Side-chain swaps in a nanobody against PilL

The starting design was a 115-residue nanobody, modelled with its CDR3 loop lying along a strand of its target, the bacterial integrating conjugative element protein PilL (PFGI-1 class). Every structure and binding effect here was computed, not measured.

Target sequence: MRNMLSKALCALLLIPAMSFAQDLSTPKPYIIDPLALYARTVYPEDVTTVGEAIRYLLEPTGYQLVTAYPAPSDAISLVNQRIPPIAKVHRTMPVIDAVQLLIGLDNWVVIDRNHKLISVSEKKS

Starting nanobody: QLQLVESGGGLVQAGGSMRLSCAASRNLPDDAMGWHRQAPGKQRELVAKIKKGSIEYADSVKGRFTISRDNTKNTVYLQMNSLKVEDTAVYYCAAEIPRRNLLYWGQGTQVTVSS

Computed backbone of the complex, before any changes:
């Protein structure tokens, strides 16, 4: 039964003055990633193409879907496809994952964080 | 979340050399990194890509440009020699993350080759 008694109370009372300062909770510099926010995969009835669905998902994020310059040249053909049935299963997932579900696993989600742009491109075979 | 920071661009005379650097915010050992460029009025094109065991160059830069990677600094380099006016473009660092099906582009750095 060994107690450590570390009751070192003596001198250590150098407290502190600034101890409490207040909690200067300086805001952390970390910024929430808007593409990681959760969304439901339920689209309005008039949203029928992949591109329309992506724009719908991106609306609250500040990101914009681009399909022409400077987007990859094959972006327009991908976004003009109809929404696949698997993407309409009513789920809740991060926006970025919902975009991936819309375009399928054979395709890149292309991200330009500096200009807040999203595009899509086929993976090379 | 991945961040890519490019540096090293600027103005250079034709025939000269320049080195671009791109630092990634984390180690990407199984992923590809590389460079694309976009000249005014043109589509963005691949310049060079490096991944484990493999390097790919656009035909227009073979023999003049060399890509390399320093994994201890999470940094990829593009050494550009024998520069031509046609090499004038914004150069973008890119990272391909296949396990997540994500392709990131950096902010871009201007390279201008004067005659």
């Amino acid at each position: 039964m060994r107690n450590m008694l570390s009751k070192a109370l003596c001198a250590l009372l150098l407290i502190p003055a600034m101890s409490f300062a207040q909690d200067l909770s300086t805001p952390k510099p970390y910024i929430i990633d808007p593409l990681a926010l959760y969304a439901r995969t339920v689209y309005p009835e008039d949203v029928t193409t992949v591109g329309e669905a992506i724009r719908y998902l991106l609306e609250p994020t500040g990101y914009q879907l681009v399909t022409a310059y400077p987007a990859p040249s094959d972006a327009i053909s991908l976004v003009n496809q109809r929404i696949p049935p698997i993407a309409k299963v009513h789920r809740t997932m991060p926006v970025i994952d919902a975009v991936q579900l819309l375009i399928g696993l054979d395709n890149w989600v292309v991200i330009d964080r500096n200009h807040k742009l999203i595009s899509v491109s086929e993976k090379k075979s | 979340q991945l961040q890519l920071v490019e540096s090293g661009g600027g103005l250079v005379q034709a025939g000269g050399s320049m080195r671009l650097s791109c630092a990634a915010s984390r180690n990407l050992p199984d992923d590809a990194m590389g460079w694309h460029r976009q000249a005014p009025g043109k589509q963005r094109e691949l310049v060079a890509k490096i991944k484990k065991g493999s390097i790919e160059y656009a035909d227009s830069v073979k023999g003049r440009f060399t890509i390399s990677r320093d994994n201890t600094k999470n940094t990829v380099y593009l050494q550009m020699n024998s520069l031509k006016v046609e090499d004038t473009a914004v150069y973008y660092c890119a990272a391909e993350i296949p396990r997540r099906n994500l392709l990131y582009w950096g902010q871009g750095t201007q390279v201008t080759v004067s005659s």

Numbering is sequential along each chain and follows no antibody scheme. Binder Asn101, Leu103 and Trp105 made backbone hydrogen bonds with target Val109 and Ile111, much as neighbouring strands pair in a sheet. Binder Leu103 rested on target Trp108 and Val110, while binder Leu102 and Tyr104 both met target Ile111. Each mutant was compared with the template, the best design up to that point. All swaps were in the binder.

The first mutant had glycine in place of Asn101, glutamate in place of Leu102 and phenylalanine in place of Leu103. The asparagine had touched target Gln100 and hydrogen-bonded to target Lys123. Leu102 had met target Ile96, Val109 and Ile111, and Leu103 target Trp108 and Val110. This mutant ranked better and became the template. Gly101 kept only the backbone bond. Glu102 still touched both target isoleucines, despite lying near the like charge of target Asp97. Phe103 kept the leucine's partners, and its ring may have covered them better, though no single swap could be credited. Elsewhere, binder Lys42 and Pro98 gained backbone hydrogen bonds to target Tyr69 and Lys123, respectively, while some framework packing was lost.

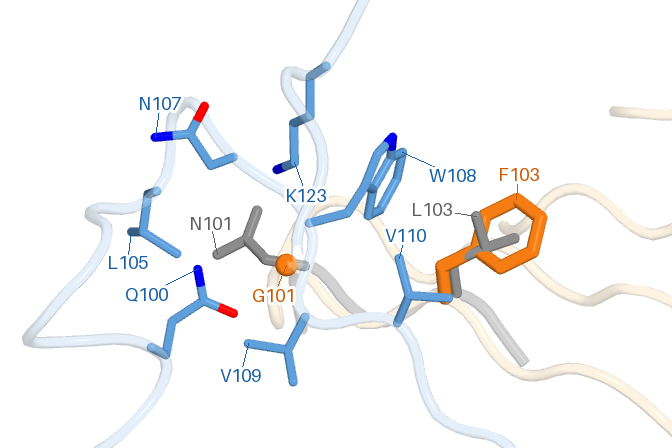
Glycine in place of Asn101 and phenylalanine in place of Leu103, with old side chains gray, new ones orange, and target residues including Trp108, Val110 and Lys123 blue. In every panel, a dashed line is a polar contact in that particular model; only those that persist from model to model count as bonds in the text.

Next came glutamine in place of Arg100, which had formed a salt bridge with target Asp97. The mutant ranked far lower and could not be placed reliably on the target. Glutamine is polar but shorter and uncharged, so loss of the charge pair was the likely cause.

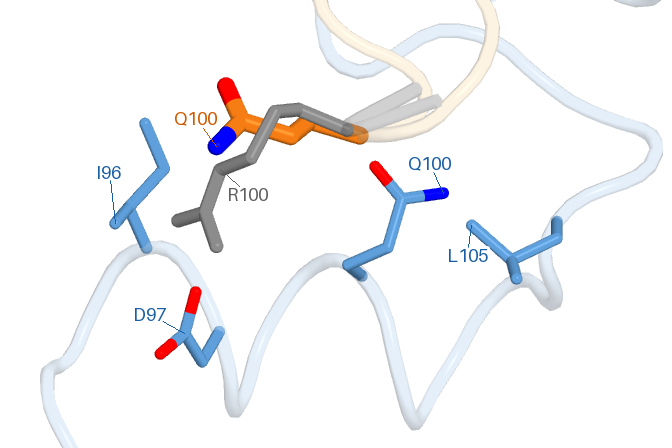
Glutamine in place of Arg100, overlaid on the template pose near target Asp97 and Gln100.

One mutant combined methionine in place of Arg100, leucine in place of Gly101 and proline in place of Phe103. The old residues had supplied the bridge to target Asp97 and backbone bonds to target Val109 and Ile111. It was far inferior by the score, with no dependable pose. Besides the lost charge, proline lacks the amide hydrogen used in strand pairing, and either could have mattered.

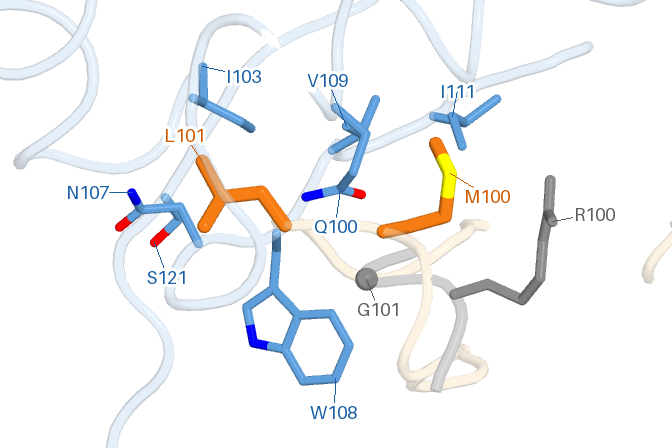
Methionine in place of Arg100 and leucine in place of Gly101, overlaid on the template pose near target Gln100 and Val109.

Tryptophan in place of Phe103 changed only the ring lying on target Trp108 and Val110. This ranked far worse, and the binding position became uncertain. The double ring was probably too bulky to fit while the backbones stayed paired.

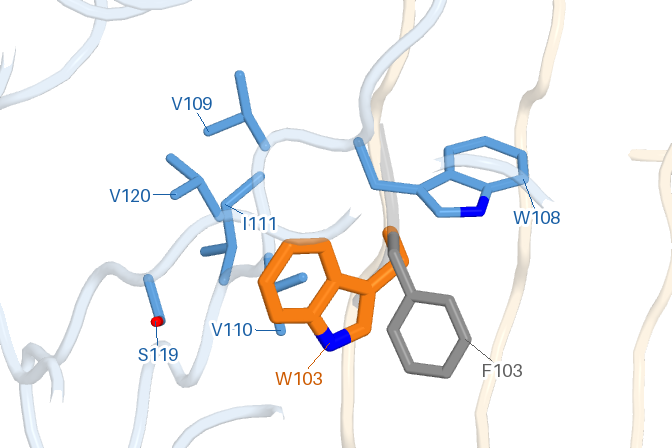
Tryptophan in place of Phe103, overlaid on the template pose beside target Trp108 and Val110.

Serine in place of Pro98 came with tryptophan in place of Tyr104. The proline had touched target Trp108 and made a backbone bond to target Lys123, and the tyrosine had rested on target Ile111. The pair ranked higher and was carried forward. Ser98 kept the bond but lost the packing, while Trp104 reached target Arg113 as well as Ile111. A broader ring may have suited that surface, although the freer backbone at 98 could also have helped.

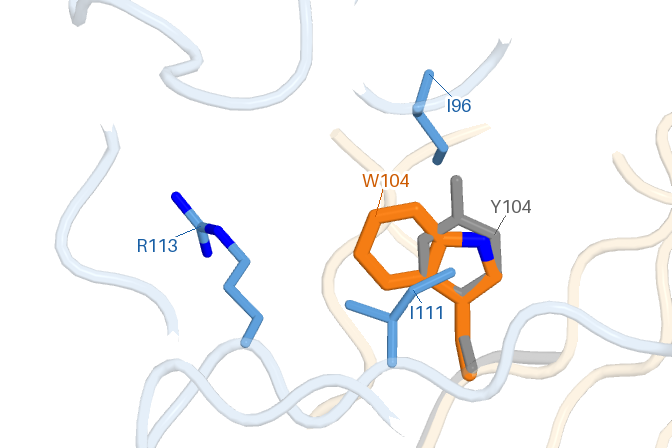
Tryptophan in place of Tyr104, with target Ile96, Ile111 and Arg113.

On this template, leucine was tried in place of Arg100, the partner of target Asp97. The mutant ranked worse. The pose shifted, and Leu100 only grazed target Gln100, suggesting that a hydrophobic chain could not stand in for the salt bridge.

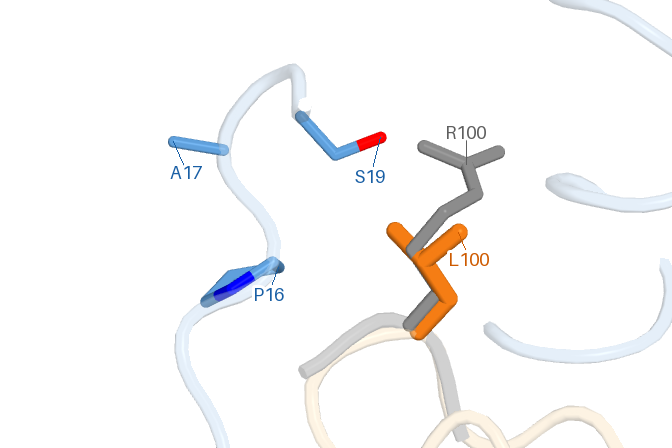
Leucine in place of Arg100, with the old binder overlaid on the new pose and target Pro16, Ala17 and Ser19 drawn.

Threonine in place of Gly101 and tyrosine in place of Phe103 altered a residue bonded to the backbone of target Val109 and the ring on target Trp108 and Val110. By the score, the result was far inferior. No convincing complex emerged. Branching at 101 or an added hydroxyl at 103 might have crowded the paired strands.

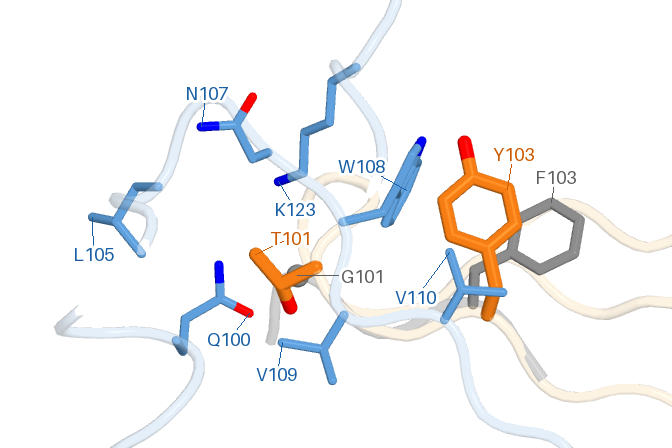
Threonine in place of Gly101 and tyrosine in place of Phe103, overlaid on the template pose along target Trp108, Val109 and Val110.

Arginine then went in place of Glu96, which had leaned against target Trp108. It ranked far lower and left the pose unresolved. The glutamate had shown no salt bridge, but a longer, positive side chain may have fitted poorly in a region that included target Lys123.

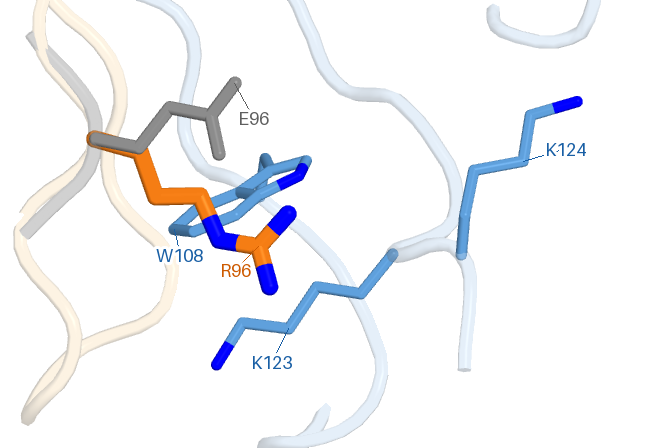
Arginine in place of Glu96, overlaid on the template pose near target Trp108, Lys123 and Lys124.

Leucine in place of Phe103 and tyrosine in place of Trp104 restored two starting residues. The phenylalanine had covered target Trp108 and Val110, and the tryptophan target Ile111 and Arg113. The mutant ranked worse. Both smaller residues kept those partners, and binder Trp105 gained packing, but hydrogen bonds from binder Gln1, Gln38 and Ser98 disappeared. The larger rings perhaps seated the whole nanobody more favorably.

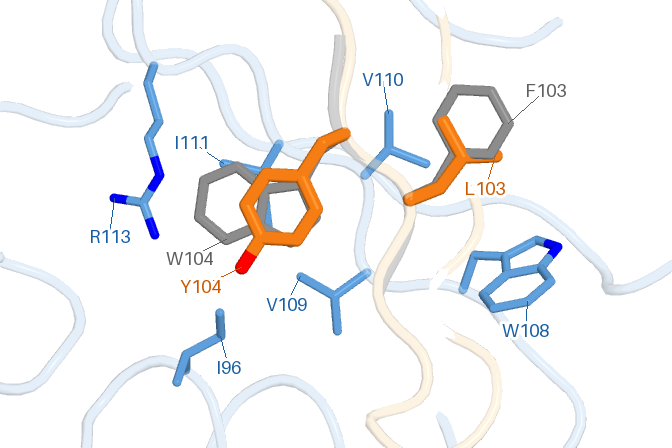
Leucine in place of Phe103 and tyrosine in place of Trp104, with target Trp108, Val110, Ile111 and Arg113.

Histidine in place of Arg100 was paired with aspartate in place of Glu102. The arginine had bridged to target Asp97, and the glutamate had lain against target Ile96 and Ile111. The pair was far inferior by the score and had no trustworthy placement. Mostly neutral histidine probably could not sustain the bridge, and aspartate offered less carbon chain for packing.

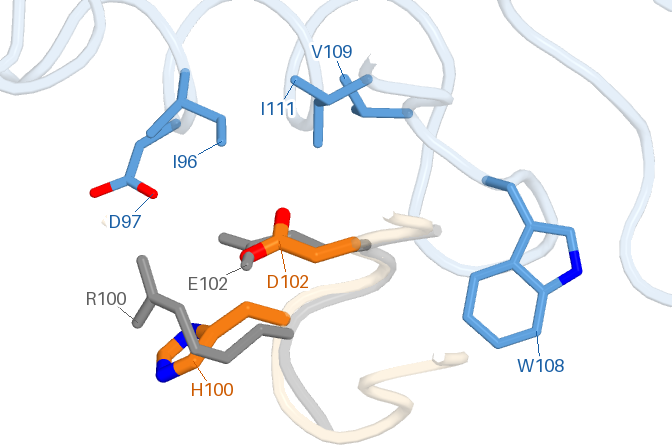
Histidine in place of Arg100 and aspartate in place of Glu102, overlaid on the template pose near target Ile96, Asp97 and Ile111.

Another mutant put glutamine in place of Ser98, which had a backbone bond to target Lys123, and tryptophan in place of Phe103, which lay on target Trp108 and Val110. It ranked far worse, with an uncertain pose. Trp103 alone had done the same on an earlier template, so the glutamine could not be judged.

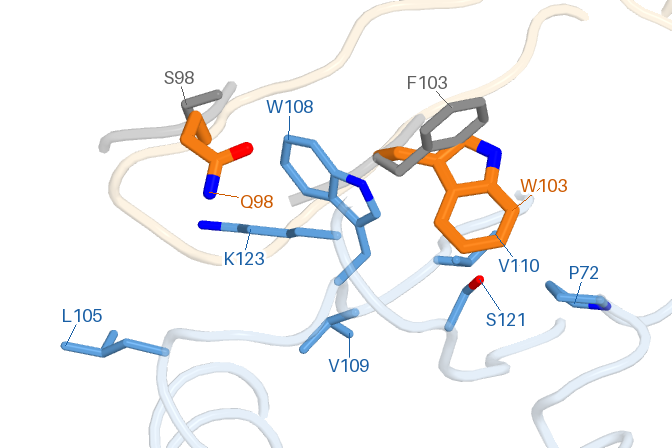
Glutamine in place of Ser98 and tryptophan in place of Phe103, overlaid on the template pose near target Trp108, Val110 and Lys123.

Alanine in place of Ser98, asparagine in place of Gly101 and tyrosine in place of Trp104 came together. The first two positions had made backbone bonds to target Lys123 and Val109, and the third had touched target Ile111 and Arg113. This mutant ranked lower. Asn101 regained its contacts with target Gln100 and Lys123, but Ala98 merely brushed the target and Tyr104 did not reach target Arg113. The asparagine's added contacts apparently did not offset the other changes.

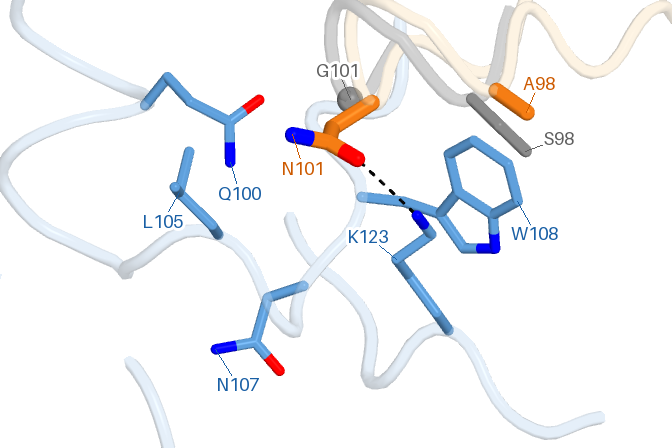
Alanine in place of Ser98 and asparagine in place of Gly101, with target Gln100, Trp108 and Lys123.

Phenylalanine in place of Ile97 accompanied valine in place of Arg100. The isoleucine had scarcely met target Trp108, whereas the arginine had paired with target Asp97. The mutant ranked far lower, and no reliable binding mode was found. Loss of the salt bridge was again a plausible cause, leaving the new ring's effect unknown.

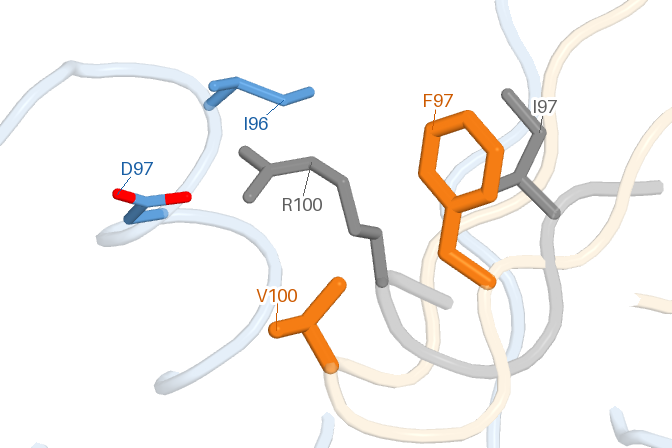
Phenylalanine in place of Ile97 and valine in place of Arg100, with target Ile96 and Asp97.

Tyrosine in place of Glu96 and leucine in place of Glu102 replaced two acids, the first resting on target Trp108 and the second on target Ile96 and Ile111. The outcome was far inferior by the score, without a settled pose. Leucine had been accommodated at 102 in the starting design, which cast more suspicion on the tyrosine without proving it responsible.

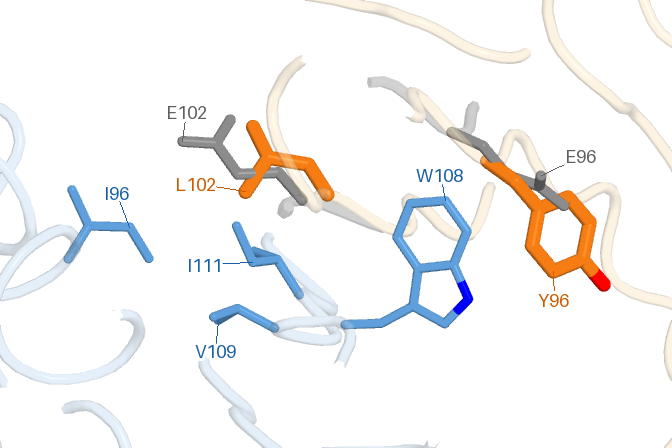
Tyrosine in place of Glu96 and leucine in place of Glu102, with target Ile96, Trp108 and Ile111.

The next swaps were methionine in place of Glu96, leucine in place of Gly101 and valine in place of Phe103. Together, the old residues had lined target Trp108, Val109 and Val110. The mutant ranked far worse and could not be positioned with confidence. Added bulk at 101 and reduced cover at 103 were possible reasons, as was the lost acid.

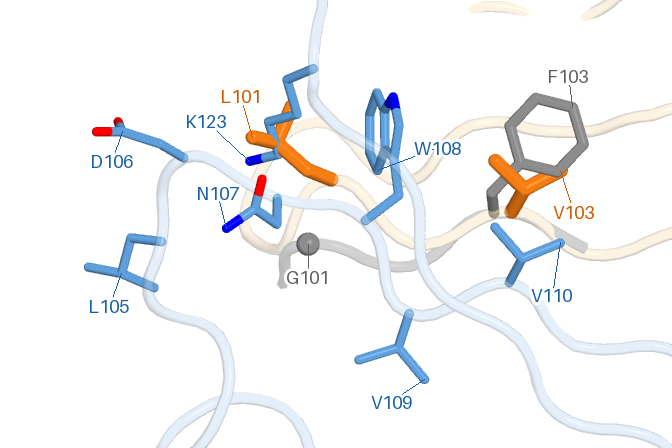
Leucine in place of Gly101 and valine in place of Phe103, overlaid on the template pose along target Trp108, Val109 and Val110.

Against that same stretch of target, another mutant carried aspartate in place of Glu96, aspartate in place of Gly101 and tyrosine in place of Phe103. It too ranked far lower, its pose in doubt. Both mutants containing Tyr103 had fared this way, hinting that a hydroxyl suited the hydrophobic patch poorly, but both had also replaced Gly101.

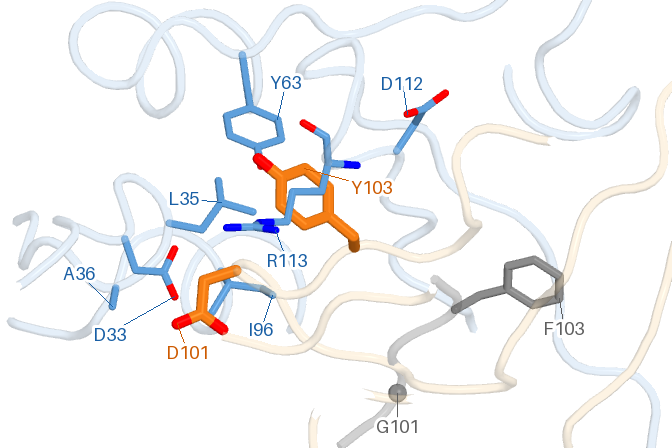
Aspartate in place of Gly101 and tyrosine in place of Phe103, overlaid on the template pose with target Asp33, Ile96, Asp112 and Arg113 drawn.

Threonine in place of Ile55, a CDR2 residue with no lasting target contact, joined asparagine in place of Gly101 and tyrosine in place of Trp104. The glycine had bonded to target Val109, and the tryptophan had covered target Ile111 and Arg113. The combination was inferior by the score. Asn101 hydrogen-bonded to target Lys123 while binder Ser98 lost its own bond to that lysine, and Tyr104 touched only target Ile111. Binder positions 98 and 101 may have competed for the lysine, though the smaller ring could equally have mattered.

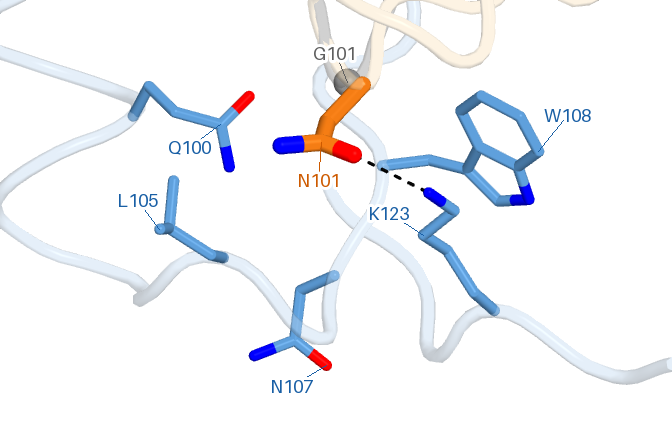
Asparagine in place of Gly101, with target Gln100, Trp108 and Lys123.

Aspartate went in place of Ser98, whose contact had been a backbone bond to target Lys123. This single swap was superior by the score and gave the new template. Asp98 kept that bond, added a salt bridge to the same lysine and nestled against target Trp108. A short acid beside a positive target residue was the likely source of the gain.

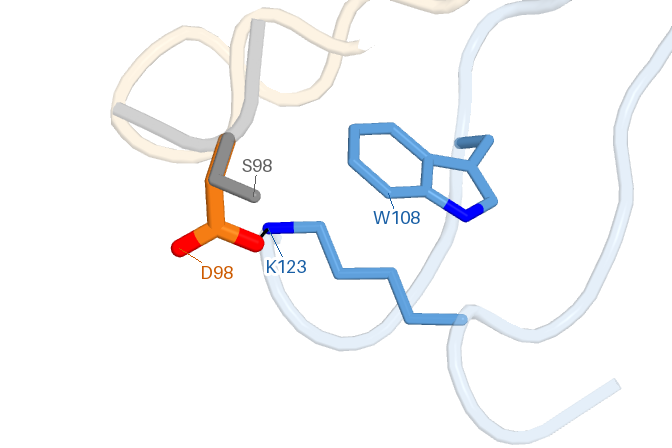
Aspartate in place of Ser98, with target Trp108 and Lys123.

With Asp98 present, leucine in place of Phe103 and tyrosine in place of Trp104 were tried again. Here the phenylalanine had touched target Trp108 and Val110, and the tryptophan only target Ile111. The mutant ranked worse. Local partners were unchanged and binder Trp105 gained contact with target Val110, but binder Gln1 and Gln38 lost hydrogen bonds to target Asp33 and Tyr69. This again suggested a subtle change in seating, which the local contacts did not explain.

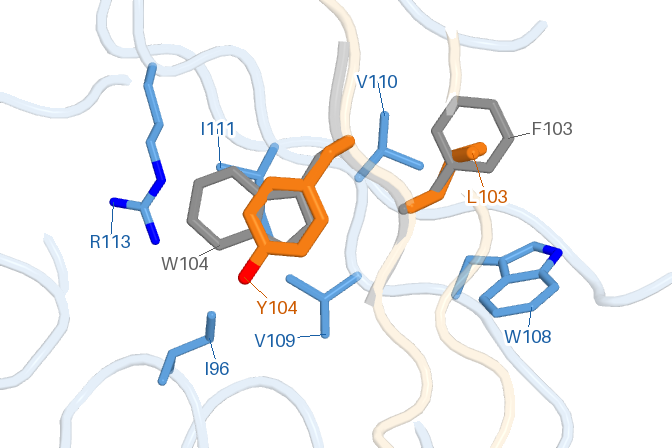
Leucine in place of Phe103 and tyrosine in place of Trp104, beside target Trp108, Val110 and Ile111.

The best design overall was the template carrying Asp98, Gly101, Glu102, Phe103 and Trp104. It ranked far higher than the start, and its interface was predicted with confidence.

Final nanobody: QLQLVESGGGLVQAGGSMRLSCAASRNLPDDAMGWHRQAPGKQRELVAKIKKGSIEYADSVKGRFTISRDNTKNTVYLQMNSLKVEDTAVYYCAAEIDRRGEFWWGQGTQVTVSS

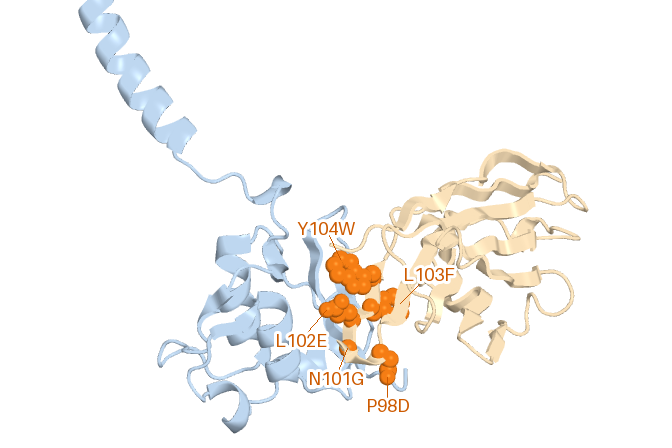
The whole final complex, with the target pale blue, the binder pale orange and side chains that differ from the start as orange spheres.

For this target, the predictions favored a binder strand that paired through positions 101, 103 and 105 with the backbone of target Val109 and Ile111. They favored phenylalanine at 103 over target Trp108 and Val110, together with tryptophan at 104 on target Ile111. Leucine and tyrosine at those positions kept the contacts but ranked lower as a pair. Glycine at 101 and glutamate at 102 belonged to the best design, though neither was tested alone.

Around that strand, the predictions favored matched charges, with binder Arg100 facing target Asp97 and binder Asp98 facing target Lys123, and with binder Glu96 retained against target Trp108. The clearest things to avoid were replacing the arginine at 100, reversing the charge at 96 and enlarging 103 to tryptophan. Larger residues at 101, and proline, valine or tyrosine at 103, were also disfavored, but only on the evidence of combined swaps.